# Designing a minibinder against a bacterial type I restriction modification DNA specificity domain-containing protein

Target sequence: MKKGWEKQAFEDCVEHVTYTQKIQRKNFLNNGTYPIISQEDTFINGYWNNKADLFKVTTPVIIFGDHTKILKYVDFDFVLGADGVKVLQPRNFLLPKYFFYHLQIAKLESLGYARHYRLLKELDIYYPPLPEQKRIVAILDKAFENIAIAKANTEKKLLVLDELKQSLLNQAFGGEL

Starting binder: NMTKKELKKALKNLIKAEDSYRSAVDELYDLGIITEKQADELLKQAEKVFSDLYNEVIKEYENQ

All structures and binding outcomes here are computer predictions, not measurements.

Round 1. Binder G32, in the loop between the binder's two helices, just grazes target K2. What does G32S do?

Result: The prediction is essentially level, so the starting binder remains the working design. Serine also only grazes K2, and its small side chain appears to add nothing to the interface.

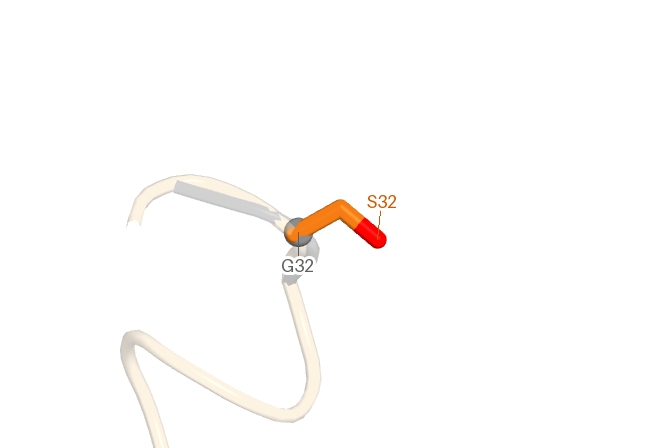
G32S, with the old binder overlaid on the new pose and no target residue near enough to draw; in all close-ups, old side chains are gray, new ones orange and target residues blue. Dashes in these pictures mark polar contacts in a single prediction; only those that persist from model to model count as bonds in the text.

Round 2. Binder N13, in helix 1, rests on target I149. Loop residue I33 lies against target W5 and I136, with a backbone hydrogen bond to target K2. How does N13G/I33V fare?

Result: It comes out far ahead in the prediction and becomes the working design. G13 lightly brushes target N146, A150 and N153, while V33 keeps W5 and I136 and adds target A172. Binder K9, L28 and A46 gain contacts with target N153, I136 and L164, respectively. Smaller side chains may let the whole binder settle closer, though neither substitution can be credited alone.

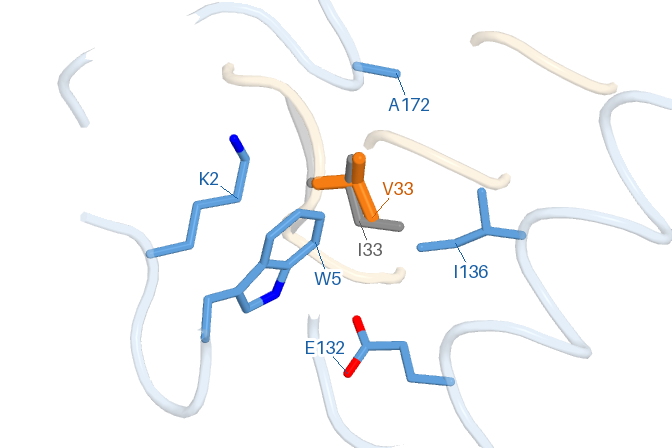
I33V near target K2, W5, E132, I136 and A172, with the old binder overlaid on the new pose.

Round 3. Binder Y21, in helix 1, sits against target L164 and L168 and hydrogen-bonds to the backbone of L164. What follows when Y21F removes its hydroxyl?

Result: The substitution is computed to be favorable and joins the working design. F21 keeps both leucine contacts, although the hydrogen bond goes, as does binder V49's contact with L164. A wholly nonpolar ring probably suits this patch better, since burying a hydroxyl can cost more than its hydrogen bond repays.

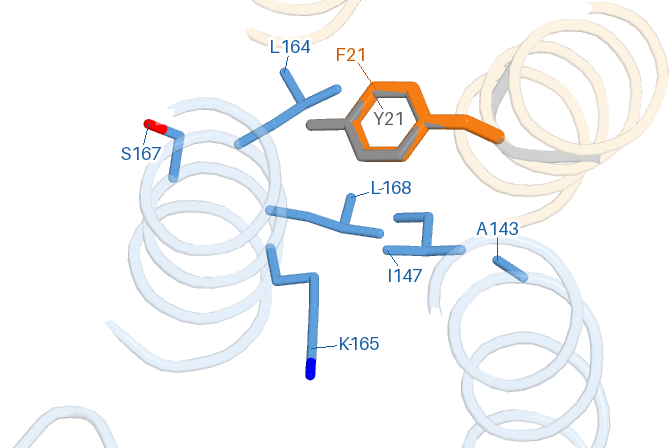
Y21F among target A143, I147, L164, S167 and L168.

Round 4. Binder F21 covers target L164 and L168, and A46 in helix 2 also touches L164. What happens when F21V/A46F moves the ring from one helix to the other?

Result: The pair falls far behind in the prediction, with no reliable pose, and is dropped. Valine may be too short to cover the leucines, or a ring at 46 may crowd a space that alanine fits.

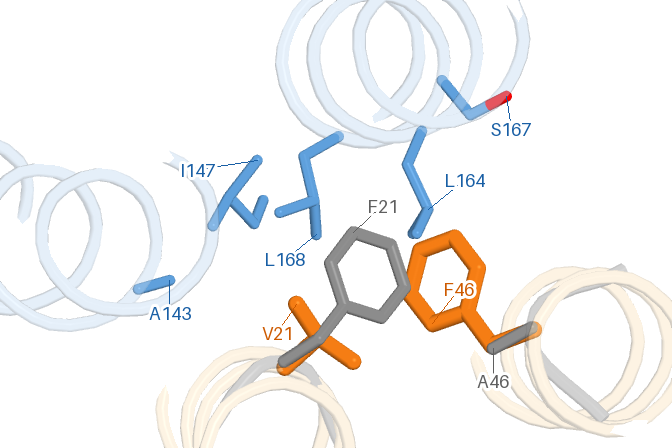
F21V/A46F beside target A143, I147, L164, S167 and L168.

Round 5. Binder L31, at the end of helix 1, lies against target R135. How does L31D, an acid near that arginine, compare?

Result: It is computed to be strongly unfavorable, and L31 stays. No dependable pose emerges. Leucine probably rests on the nonpolar stem of the arginine, a contact that short, charged aspartate would replace poorly. Nearby target E132 might also repel it.

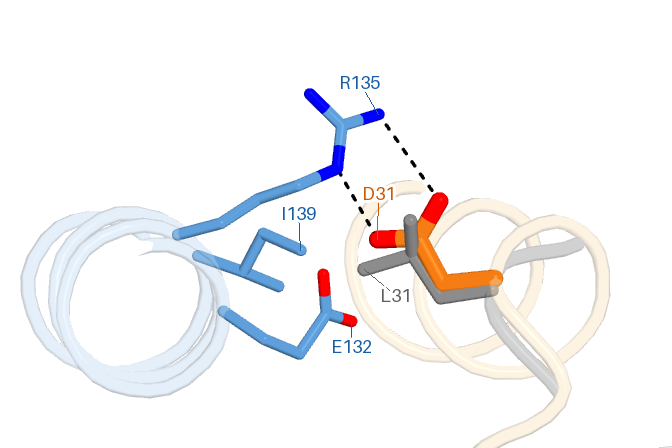
L31D with target E132, R135 and I139.

Round 6. Binder K9, in helix 1, contacts target N153, and E60, late in helix 2, forms a salt bridge with target K156. What is the effect of K9Q/E60A?

Result: The prediction puts it far behind the working design. Q9 scarcely reaches N153, and A60 makes no lasting target contact. Losing the charge pair, the lysine contact or both plausibly loosens this end of the interface.

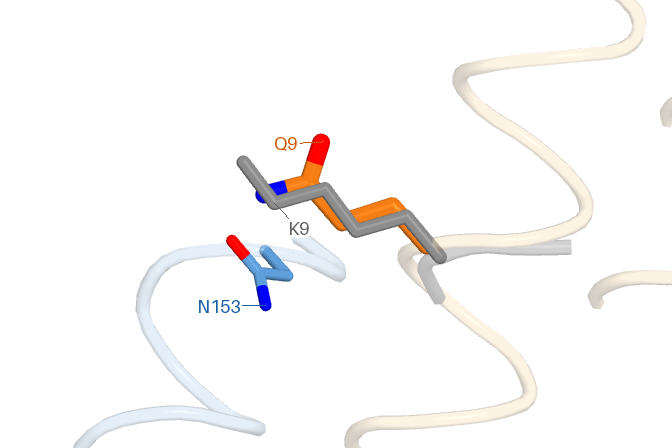
K9Q beside target N153.

Round 7. Binder V33 nestles against target W5, I136 and A172, its backbone now hydrogen-bonded to target K2. What does the larger side chain of V33W bring?

Result: A large computed setback, so valine stays. Tryptophan keeps those contacts, reaches target Y98 and P128, and hydrogen-bonds to the backbone of A172, but binder L28 loses target L168. The bulky ring may pry neighboring residues away, so extra contacts need not mean a better fit.

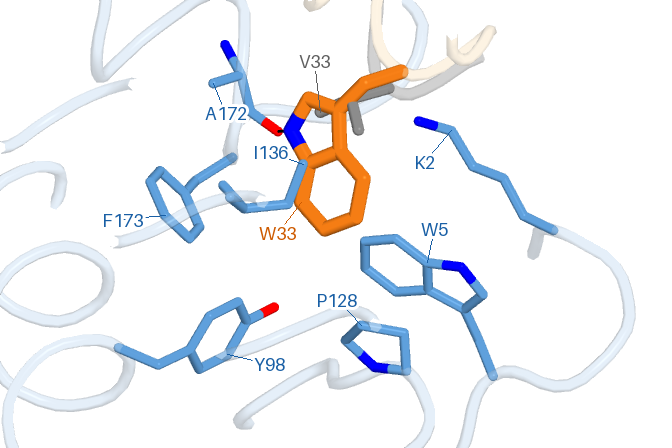
V33W among target K2, W5, Y98, P128, I136, A172 and F173.

Round 8. Binder G13 skims target N146, A150 and N153, while L31 leans on target R135. Where does G13F/L31N land?

Result: Far behind in the prediction, without a trustworthy pose, and it is discarded. Position 13 may lack room for a ring, and asparagine, like aspartate earlier, removes leucine's nonpolar surface at 31. Either could account for the loss.

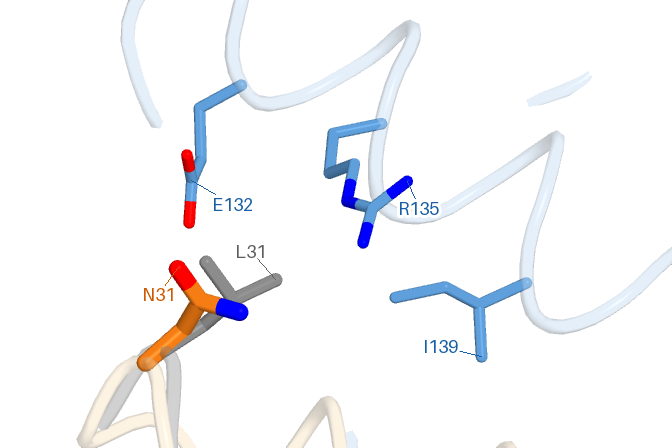
L31N near target E132, R135 and I139, with the variant overlaid on the earlier design's pose.

Round 9. Binder G32 is only just in touch with target K2, and F50 in helix 2 presses on target L161 and L164. How does G32W/F50G perform?

Result: This pair is computed to be highly unfavorable and is set aside, its placement uncertain. Glycine at 50 removes a large hydrophobic contact and tends to destabilize a helix. The loop accepted serine at 32, but tryptophan could be a further burden.

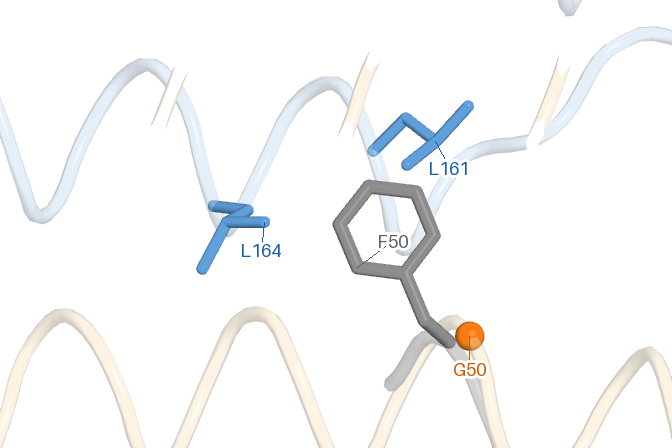
F50G by target L161 and L164, with the variant overlaid on the earlier design's pose.

Round 10. In helix 1, binder F21 meets target L164 and L168, and L28 meets target I136, I139 and L168. What comes of F21T/L28F?

Result: The working design stays far ahead in the prediction, and the variant finds no convincing pose. Threonine, like valine before it, probably leaves space unfilled at 21, while phenylalanine may be too large at 28. Neither is tested alone.

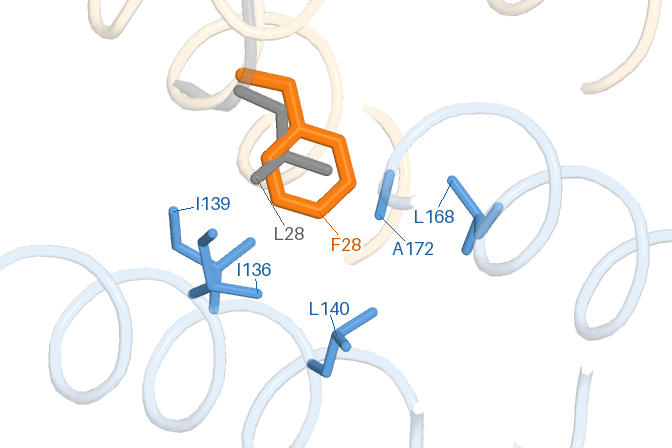
L28F among target I136, I139, L140, L168 and A172.

Round 11. Binder G13 lies lightly against target N146, A150 and N153, and V33 against target W5, I136 and A172. With F21 in place, what happens when G13N/V33I restores the original residues?

Result: The reversal comes out far behind in the prediction, so G13 and V33 stay. N13 returns to target I149, and I33 touches target K2, I136 and A172 but not W5. Binder K9 loses target N153, L28 loses I136, and E60 loses its salt bridge with target K156. Such scattered losses suggest that the smaller pair helps seat the entire binder.

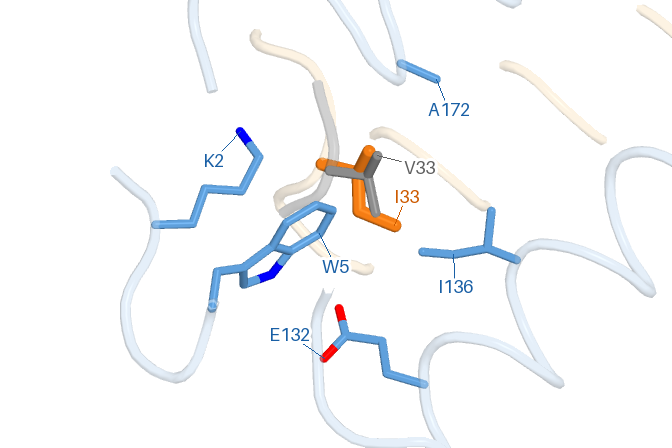
V33I near target K2, W5, E132, I136 and A172.

Round 12. Binder V25, in helix 1, makes glancing contact with target L168, and V49, in helix 2, rests on target V160. How does the more polar V25T/V49D fare?

Result: It is computed to be unfavorable and is not kept. T25 still grazes L168, and D49 touches target V160 and L164. Binder E56 gains target K156, while A46 loses L164. The likeliest cost is a charge held against nonpolar side chains, though threonine may contribute.

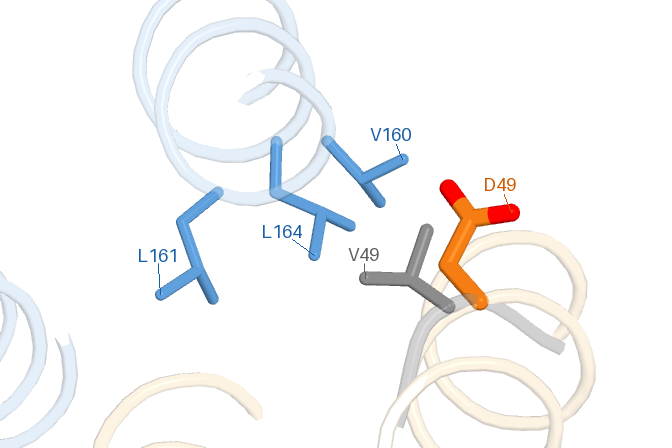
V49D beside target V160, L161 and L164.

Round 13. Binder A24, in helix 1, brushes target I139 and A143, while L42, in helix 2, fits against target S167, L168 and Q171. What does A24S/L42A do?

Result: It trails far behind in the prediction, with no reliable pose, and is rejected. Shortening L42 probably leaves a gap over L168, and serine brings a hydroxyl to a nonpolar spot.

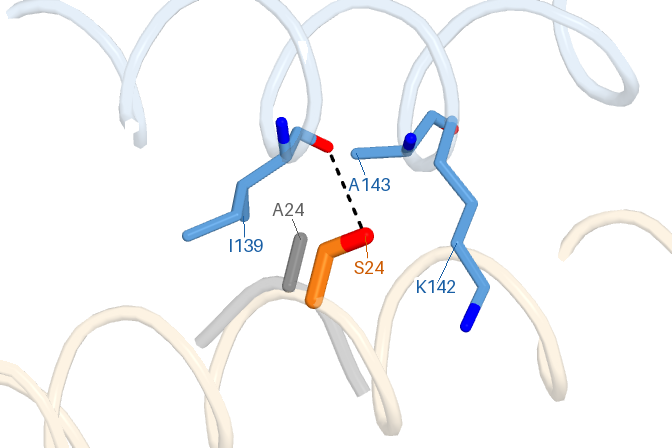
A24S near target I139, K142 and A143.

Round 14. Binder L28 spans target I136, I139 and L168, and E60 pairs with target K156. What is the outcome of L28N/E60P?

Result: The change is computed to be very unfavorable, and the working design stands. No credible pose is found. Asparagine is a poor match for a hydrophobic patch, while proline removes the charge pair and may disrupt helix 2, so the blame cannot be divided.

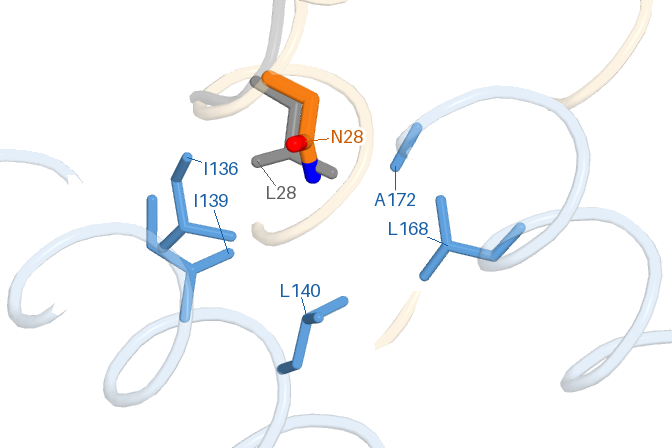
L28N among target I136, I139, L140, L168 and A172, with the variant overlaid on the earlier design's pose.

Round 15. In helix 1, binder L14 hardly reaches target A150, and E27 lies on target I139. How does L14F/E27Q compare?

Result: It comes out ahead in the prediction and becomes the working design. F14 settles against target A150, T154 and L158, and Q27 keeps I139. The ring may fill space that leucine left open, and a neutral amide may sit more easily on isoleucine, but their contributions are not separated.

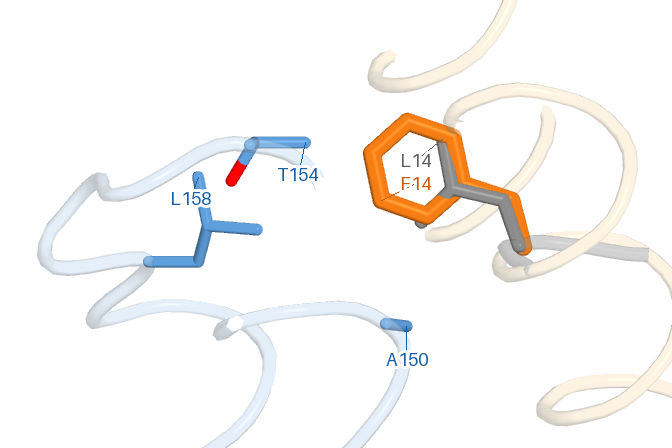
L14F with target A150, T154 and L158.

Round 16. Binder Q38, in helix 2, both lies against and hydrogen-bonds to target Q171. What does Q38K do?

Result: Lysine is computed to be strongly unfavorable, so Q38 stays. The variant has no dependable pose. Glutamine can both donate and accept hydrogen bonds, whereas lysine only donates, which may spoil the pairing with Q171. That contact alone does not clearly explain so large a loss.

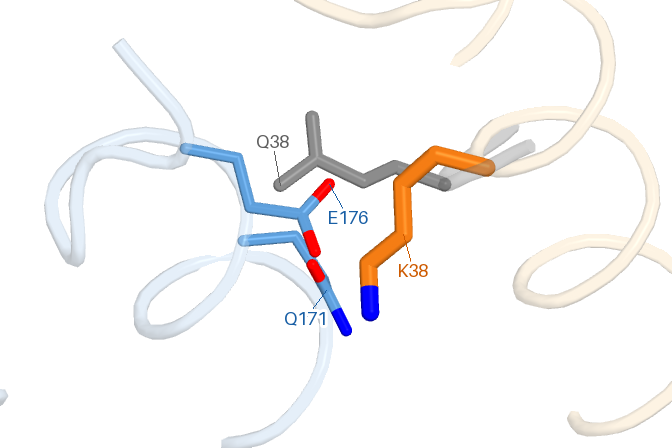
Q38K near target Q171 and E176, with the variant overlaid on the earlier design's pose.

The best design overall comes from round 15 and carries N13G/L14F/Y21F/E27Q/I33V. It is far ahead of the starting binder in the prediction, with a confidently modelled interface.

Final binder: NMTKKELKKALKGFIKAEDSFRSAVDQLYDLGVITEKQADELLKQAEKVFSDLYNEVIKEYENQ

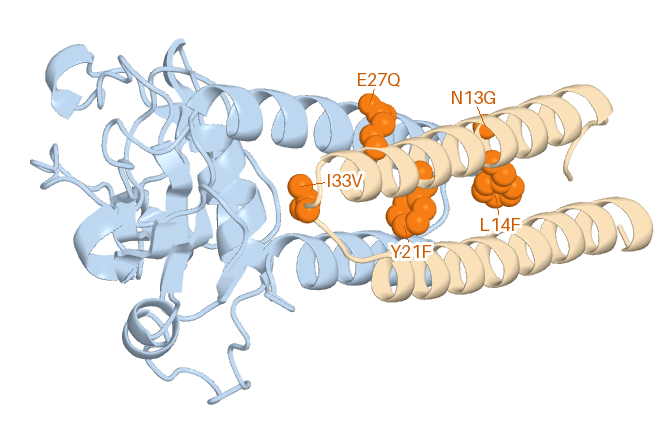
The final complex, with the target pale blue, the binder pale orange and side chains that differ from the start as orange spheres.

The predictions favor a binder that covers this target's hydrophobic surface with closely fitted side chains. Binder F21, L28, L42 and F50 cover target I136, I139, L161, L164 and L168, while binder V49 and L53 meet target V160. Binder F14, adopted together with Q27, extends the coverage to target T154 and L158. The preferred design has the small pair G13 and V33, a ring without a hydroxyl at 21, and leucine at 31 against target R135.

Polar contacts complete the modelled interface: binder Q38 with target Q171, E60 with K156, K9 with N153, S20 with N146 and Q45 with S167, the last two untested by substitution.

The predictions most directly disfavor aspartate at binder position 31, tryptophan at 33 and lysine at 38. Paired substitutions also argue, less specifically, against bulk at 13, against losing the acid at 60, and against shrinking the main hydrophobic side chains or making them polar.